Student: The target is carbon monoxide dehydrogenase from an unclassified member of the Thermoplasmatales, and the sequence I have may be only one domain of it. The binder is a nanobody. Here are both chains, each numbered sequentially from its first residue.
Target: MQFNGEFEVAAPIKEVYSFLSDIDKIIAIIPDLLSVEKIDANSSRLSVKAGLSFIKGKFNLLFEIKDRKEDDSVAVSARGSGSGSSLDLKASYALRPVDAGKTAVSWNVEMTMGGMVASMGSRVLNGAAEKYIKTLTASFQRSFEDGTKQ
Starting nanobody: QVQLQESGGGLVQAGGSLRLSCTASGRTEYIIVMGWFRQAPGKEREFVATVQRNSGNTDYADSVKGRFTISRDNAKNTVYLQMNSLKPEDTAVYYCAAKDVRTTGSPDEFAYWGQGTQVTVSS

In silico complex, binder last:
């Protein structure tokens, strides 16, 4: 499955890049994050609650920042499994200044799911993924509203 | 370093209401959960309520469900505990607590604690 979009953030490009390039700040916006085991500056093991479905369970994910280009882009991946299902996710974020206090973020997400969750059908999975992405986008934007969040 | 400041404690009659607030300052960008614990004299500190910073999902101790409501204002880095239908058993020092994403090696470990605010419920 692939998803893409663009949104604006009320912050200068250096501030937005600083946020996206800090693994702890990115992880802190994940809904229902249960635990984190830091491996290094680029990777952490996460446990997350399945937050977009009514299915009870936890996913254990290896989250990695795969690439950083200062004030330009960040690429991340998440892969793992839980509750009889698997996830392989890759995302990229490209930054562009709109003006001195506003940045445009173009994003792309590639996602592969397997096991029990994959049997739910593509329409159900697409709907759940879109809702989750919308929640993350809103949380990210709120981190910069009405001032600087560092 | 995060500092937590509680306010809103005091004396109230049974059946009354009180609203506590807790404001976080310092390096708050790493906080993922905020909540309230309480400790009555001679008893162990007990969980009251938590709220996830980004999802808004809440959790409550059974003894306060339906009477207490936790809410948040992320723009002010503040959480509130609305306490209704107060009972003498709710008398305790109430502590604000916060969980930092960098110290989540234990799911129950809260890295930051406030000084506490006294709530006294009279008959």
How does the starting design sit?

Tutor: All three binding loops touch the target. They meet the end of a helix (D24 to I29), the loop after it (I30 to L33) and the start of a strand (L34 to V36). In CDR1, the binder's E29 lies against the target's K25, Y30 touches D24 and K25 and hydrogen-bonds to D22, and I32 rests on A28. In CDR2, N54 hydrogen-bonds to the backbone of A28 and packs against I29, S55 meets P31 and D32, and N57 hydrogen-bonds to D32. In CDR3, V101 covers D24, I27 and A28, R102 lies along D24, and T104 hydrogen-bonds to the backbone of V36. Keep in mind that the structures and the outcomes we discuss are all computed; nothing has been measured.

Student: The first round makes two changes together, I32T/N54R. What happens?

Tutor: The pair is predicted to destabilize the complex, so the starting design stays the reference. Before the changes, I32 touches the target's A28 and N54 holds I29 and the backbone of A28. Afterwards the model can't place either new side chain dependably. Threonine is smaller and more polar than isoleucine, and arginine brings length and charge to a spot beside A28 and I29, so either could plausibly hurt. The round can't say which does.

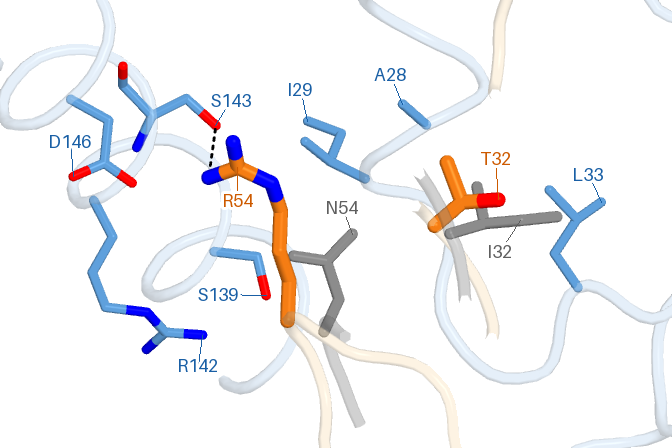
Close-up of I32T and N54R, with old side chains in gray, new ones in orange and target residues, including A28, I29 and S139, in blue. Dashes in these pictures mark polar contacts in a single prediction; a bond that most other predictions lack is treated as absent in the text.

Student: Next, from the same reference, comes E29R/N54Y. One change reverses a charge and the other adds an aromatic ring.

Tutor: This pair ranks lower too, and the reference is unchanged. E29 had sat against the target's K25, an acid facing a base. Arginine would put two positive charges near each other, which is a likely problem. The contacts of N54 with A28 and I29 also can't be relied on once tyrosine is there. With both changed at once, the blame stays shared.

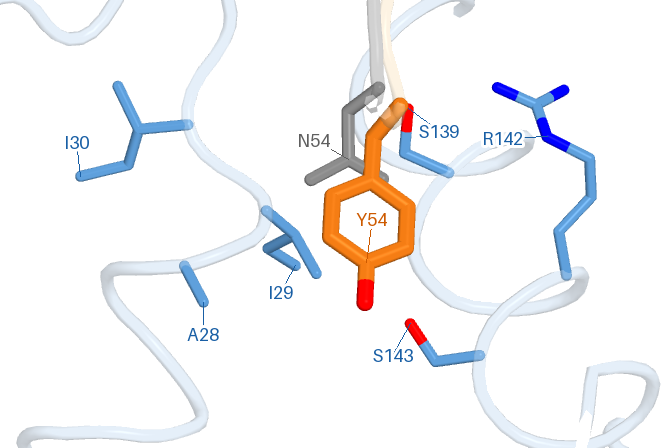
Close-up of N54Y beside the target's A28, I29, I30, S139, R142 and S143.

Student: Now N54F/R102N, again on the starting design.

Tutor: It ranks about level with the reference, which is therefore kept. F54 packs on the target's A28, I29 and S139, replacing asparagine's hydrogen bond with greasy contact. N102, however, makes only slight contact with D24 and K38, where R102 had lain against D24. Elsewhere V101 picks up V36, while T104 loses its hydrogen bond to that residue's backbone. Gains and losses may roughly cancel, though the contacts can't prove it.

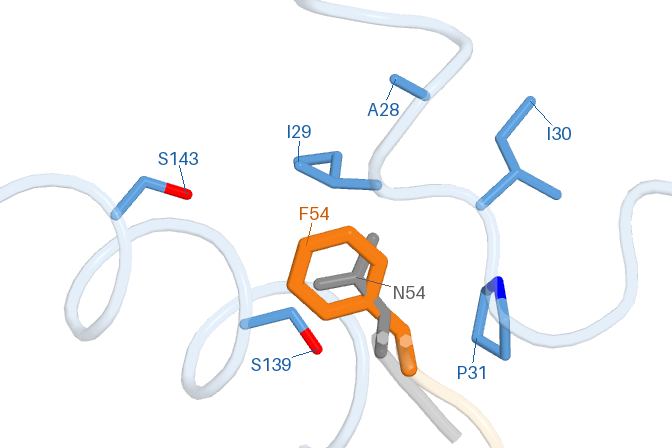
Close-up of N54F with the target's A28, I29, I30, P31, S139 and S143.

Student: The next round has a single change, E29F. It gives up the charge facing K25.

Tutor: E29F is predicted to stabilize the complex, and it becomes the new reference. Where E29 touched only K25, F29 reaches the target's F19, K25, A28 and I29. The likely reason is that a large aromatic side chain suits this mostly nonpolar patch better than an acid does. The nanobody also shifts its pose. Q52 now packs on L34, and N54 adds P31 and a hydrogen bond to the backbone of I30. In exchange, Y30 loses its hydrogen bond to D22, and both I32 and V101 lose A28.

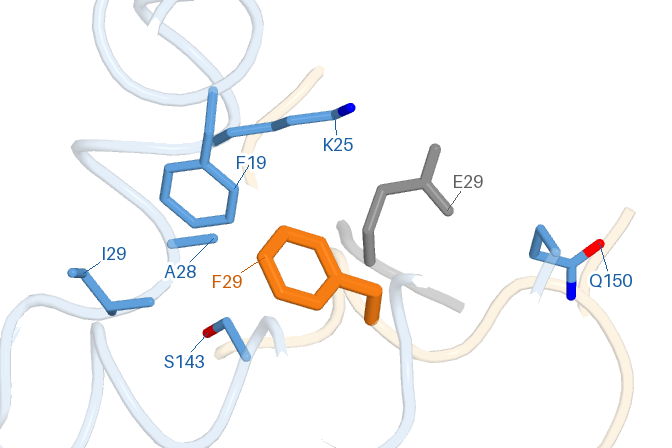
Close-up of E29F among the target's F19, K25, A28, I29, S143 and Q150.

Student: With F29 in place, the following round tries N54S.

Tutor: That ranks far lower, so N54 stays in the reference. In the shifted pose N54 hydrogen-bonds to the backbones of A28 and I30 and packs on I29, I30 and P31. For serine, the model finds no placement it can trust. Serine is polar as well, but shorter, so it probably can't fill the same space against the target's loop.

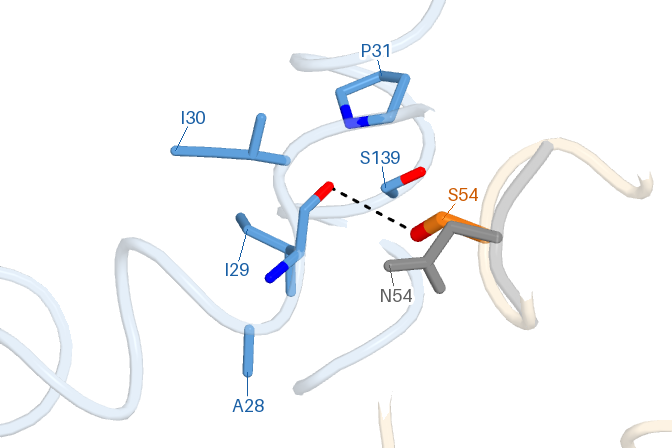
Close-up of N54S near the target's A28, I29, I30, P31 and S139.

Student: Then position 54 changes again, together with one in CDR3: N54L/K99R.

Tutor: Together they are predicted to stabilize the complex, and both are carried into the reference. L54 gives up the two backbone hydrogen bonds but keeps its packing on the target's I29 and P31, a nonpolar pair that leucine should suit. R99 keeps the hydrogen bond that K99 made to the backbone of L34 and adds contact with S35. I32 also gains S35, and V101 regains A28. The two changes came as a pair, so neither can claim the improvement.

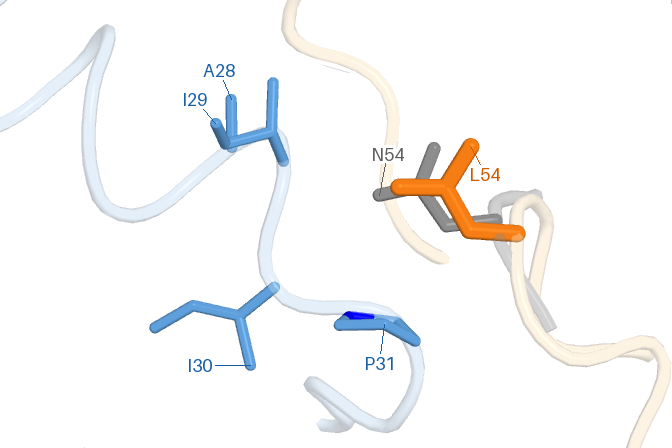
Close-up of N54L against the target's A28, I29, I30 and P31.

Student: Next is Y30W, one aromatic residue for another.

Tutor: It is predicted to destabilize the complex by a large margin, and Y30 remains. In the reference, Y30 packs on the target's D24 and K25, one acidic residue and one basic. Tryptophan is bulkier and lacks tyrosine's hydroxyl, and no reliable pose comes out for it. Poor fit is a reasonable guess, but the contacts don't settle the matter.

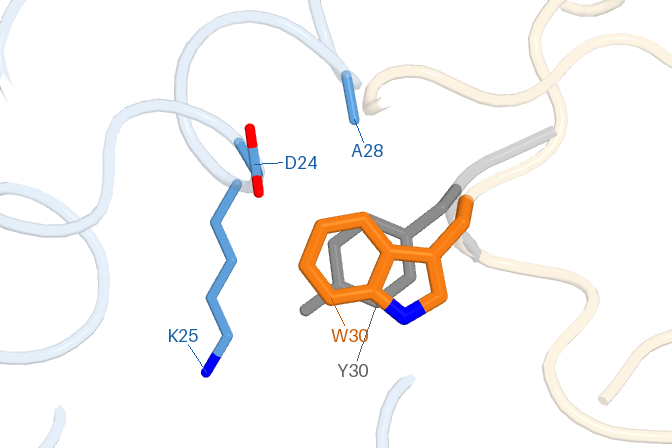
Close-up of Y30W laid onto the earlier design's pose, with the target's D24, K25 and A28.

Student: The next round turns to the phenylalanine: F29L.

Tutor: F29L ranks far lower, and the reference keeps F29. By now that ring touches the target's F19, K25, A28, I29 and T148. Leucine is still hydrophobic, but it is smaller and has no ring, so it probably covers less of this broad patch. Its modelled position is too uncertain to list contacts that replace the old ones.

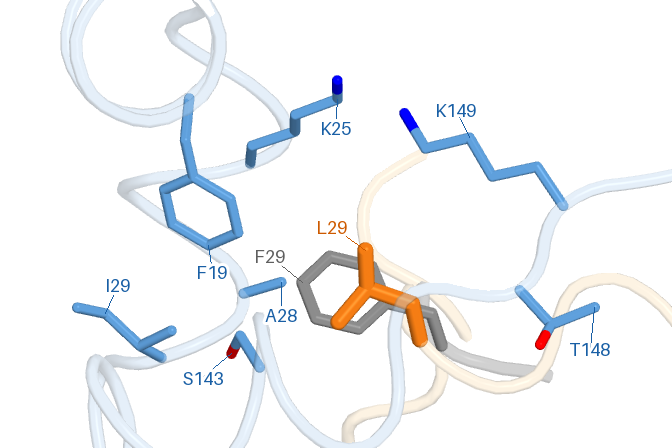
Close-up of F29L with the target's F19, K25, A28, I29, S143, T148 and K149.

Student: Back to the neighbouring position with Y30R. Could arginine pair with D24?

Tutor: The prediction goes strongly against it: the complex is destabilized by a wide margin, and Y30 stays. D24 might welcome a positive charge, but Y30 also lies on the target's K25, which should repel one. That repulsion, along with the loss of the aromatic ring, may explain the result. No settled pose is available to check the idea.

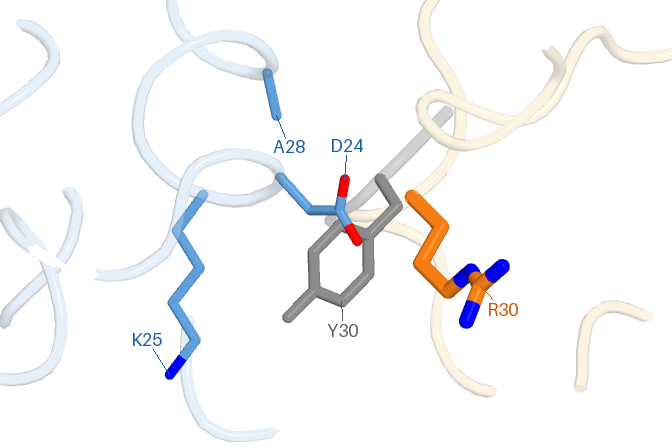
Close-up of Y30R laid onto the earlier design's pose, beside the target's D24, K25 and A28.

Student: I32T now returns, this time without a partner.

Tutor: Alone, it ranks far lower than the reference, so I32 is retained. Isoleucine now packs on the target's L33 and S35, not on A28 as it did at the start. Threonine has a similar branched shape but is more polar, and likely gives up hydrophobic contact with L33. This tests the change in a different reference, so it makes I32T a plausible contributor to the first round's result without proving it.

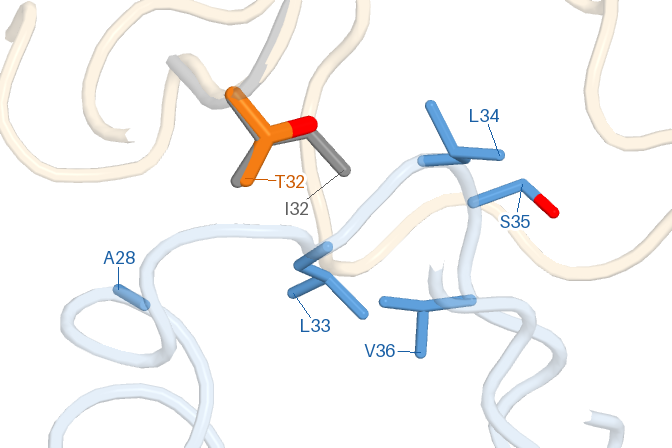
Close-up of I32T laid onto the earlier design's pose, near the target's A28, L33, L34, S35 and V36.

Student: Next comes F29W, which keeps an aromatic side chain at position 29.

Tutor: It too is predicted to destabilize the complex severely, and F29 remains. The existing ring contacts the target's F19, K25, A28, I29 and T148, and the model can't settle on a position for tryptophan there. Since leucine also fared badly, being hydrophobic or being aromatic doesn't seem to be enough by itself. The size of phenylalanine may matter as well.

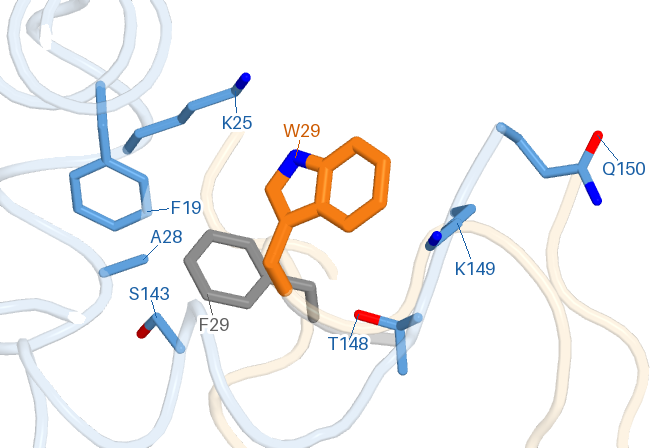
Close-up of F29W with the target's F19, K25, A28, S143, T148, K149 and Q150.

Student: Then CDR2 again, with Q52N. The chemical group is the same, on a shorter side chain.

Tutor: Q52N ranks far below the reference, which holds on to Q52. Glutamine hydrogen-bonds to the backbones of the target's P31 and L33 and packs on D32 and L33. Asparagine is one carbon shorter, so it may not reach far enough to keep these contacts. Its own pose is unresolved.

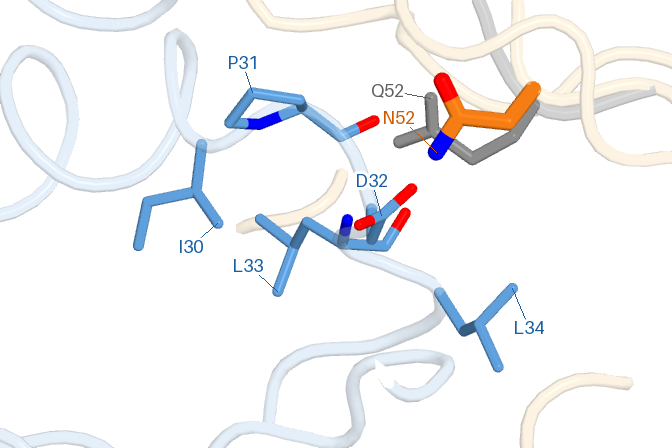
Close-up of Q52N laid onto the earlier design's pose, with the target's I30, P31, D32, L33 and L34.

Student: The next change is I32L, between two hydrophobic residues of equal size.

Tutor: Even so, it is predicted to be strongly destabilizing, and I32 stays. The isoleucine's contacts are with the target's L33 and S35. Leucine carries the same number of carbons but branches in a different place, so shape may be what counts here. No trustworthy leucine pose exists to confirm that.

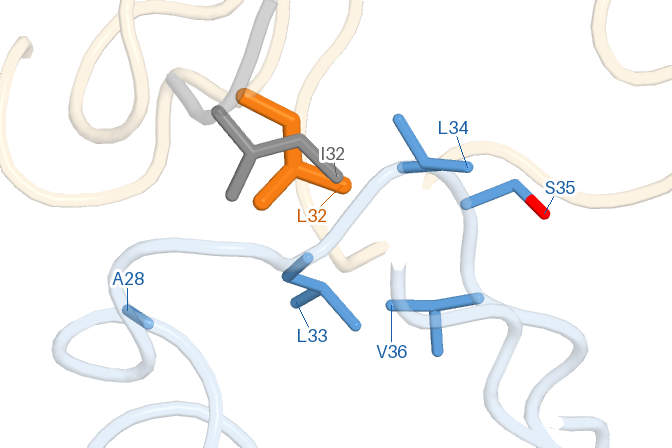
Close-up of I32L with the target's A28, L33, L34, S35 and V36.

Student: Now Q52L. It would remove the polar group altogether.

Tutor: Q52L ranks higher and joins the reference. The hydrogen bonds to the backbones of P31 and L33 go, and L52 packs on the target's D32 and L34 instead. I32 loses its contact with S35, and S55 its packing on D32. Leucine's hydrophobic match with L34 probably helps make up for these losses. So the hydrogen bonds of Q52 aren't indispensable, at least when a hydrophobic side chain takes over.

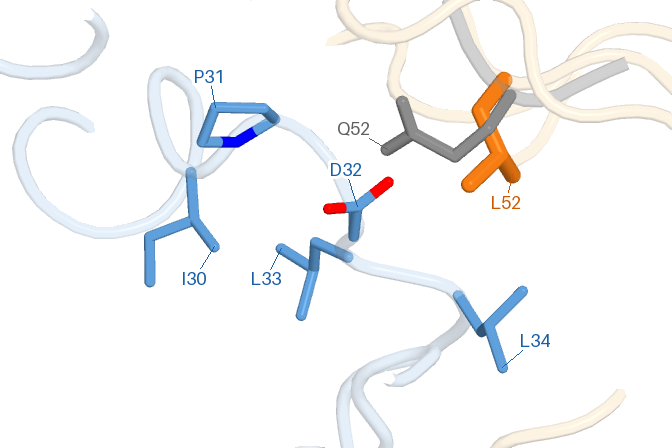
Close-up of Q52L against the target's I30, P31, D32, L33 and L34.

Student: The following round combines three changes, R27N/N57S/R102F.

Tutor: The set is predicted to stabilize the complex, and all three enter the reference. Position 27 has no steady contact with the target before or after. N57 hydrogen-bonded to the target's D32 and packed on K49; S57 stays on K49 and hydrogen-bonds to it instead. F102 still packs on D24, as R102 did, without the opposite charge. I32 gains L34 and P107 gains S35, while V101 loses I27. Nothing here singles out one change as the cause, and the contacts offer no obvious reason for the gain.

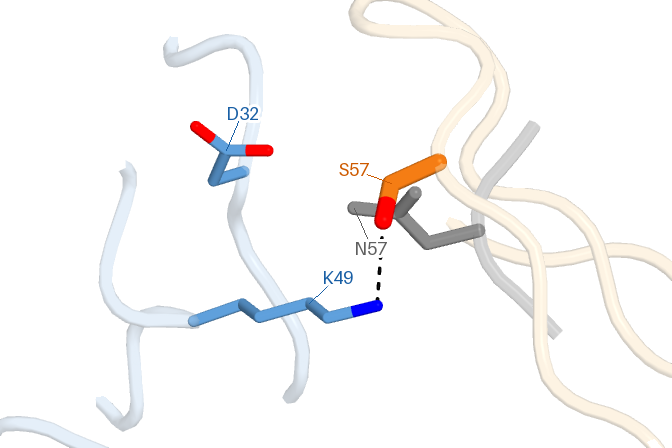
Close-up of N57S beside the target's D32 and K49.

Student: Another triple comes next: F29I/Y30F/R99L.

Tutor: It ranks far lower, and none of the three is kept. F29 had covered the target's F19, K25, A28, I29 and Q150, Y30 had packed on D24 and K25, and R99 had touched S35 and hydrogen-bonded to the backbone of L34. None of the replacements has a dependable pose. Isoleucine lacks the ring, and leucine can't make arginine's hydrogen bond, so there are several possible culprits and no way to separate them.

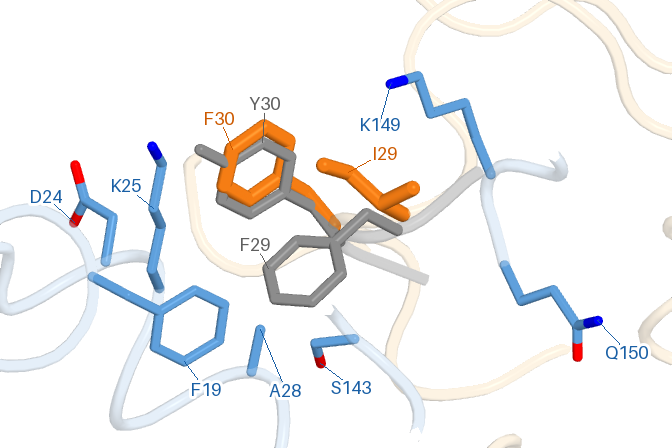
Close-up of F29I and Y30F with the target's F19, D24, K25, A28, S143, K149 and Q150.

Student: And F29W/T58Y, which brings tryptophan back with a second change in CDR2?

Tutor: That pair is also predicted to be far less stable, so the reference stands. This time tryptophan has a modelled position: W29 packs on the target's F19, A28, I29 and S143, but no longer on K25 or Q150. Y58 only grazes K49, much as T58 did, and S57 loses its packing on K49. The lost contacts fit the drop, but they can't divide it between the two changes.

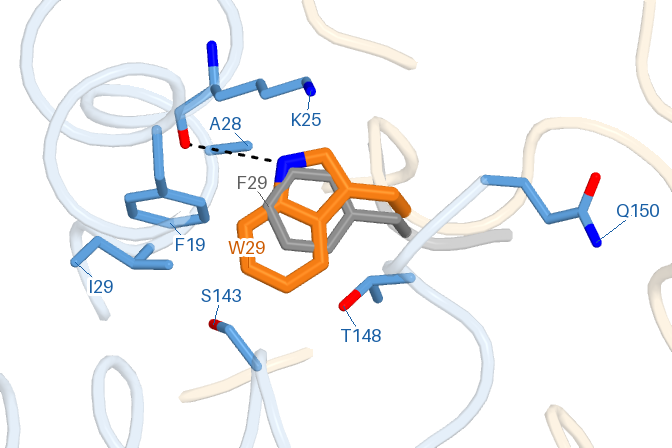
Close-up of F29W with the target's F19, K25, A28, I29, S143, T148 and Q150.

Student: Which design comes out on top, and what does it carry?

Tutor: The best is the reference left by R27N/N57S/R102F. Compared with the start it holds R27N, E29F, Q52L, N54L, N57S, K99R and R102F, and it ranks far higher.
Final nanobody: QVQLQESGGGLVQAGGSLRLSCTASGNTFYIIVMGWFRQAPGKEREFVATVLRLSGSTDYADSVKGRFTISRDNAKNTVYLQMNSLKPEDTAVYYCAARDVFTTGSPDEFAYWGQGTQVTVSS

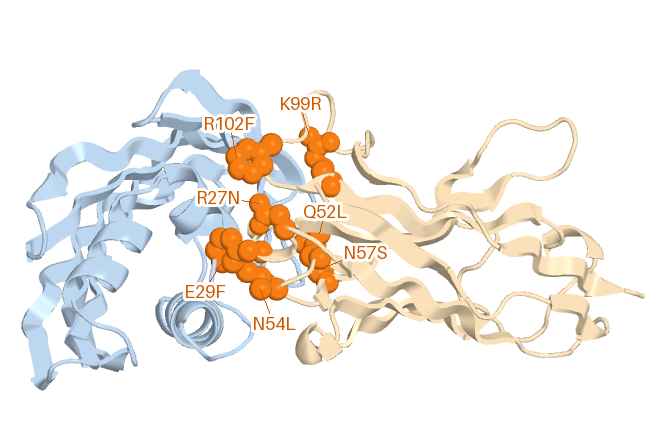
The whole final complex, with the target in pale blue, the nanobody in pale orange and the side chains that differ from the start as orange spheres.

Student: So what does this target want from a binder?

Tutor: The predictions favor a mostly hydrophobic surface with a few well-placed polar contacts. Position 29 is the clearest case. Phenylalanine suits the patch formed by F19, K25, A28 and I29, while leucine alone and tryptophan, alone or with T58Y, rank far lower. Next to it, tyrosine is favored at 30 against D24 and K25; tryptophan and arginine both fare badly. Isoleucine is favored at 32 against L33 and L34, since threonine and even leucine cost a great deal.

In CDR2, position 52 does best with leucine, facing D32 and L34. Glutamine is workable, but the shorter asparagine isn't favored. Position 54 seems to want a side chain with enough body to cover I29 and P31. Leucine is the best seen, though it arrived with K99R, and serine is too small a replacement for asparagine. Arginine and tyrosine at 54 ranked lower only in pairs, so the case against them is weaker.

Polar contacts still have a place. S55 hydrogen-bonds to D32 and to the backbone of P31, S57 hydrogen-bonds to K49, and R99 hydrogen-bonds to the backbone of L34. S55 was never varied, and the other two came in with other changes, so their individual worth is unknown. The same doubt covers F102 on D24.

As for what to avoid, the predictions warn against shortening side chains that reach the I30 to L33 loop, and against assuming that a similar residue will do at 29, 30 or 32. Extra positive charge near K25 also looks unwise, although one of the two changes that tested it came with a partner.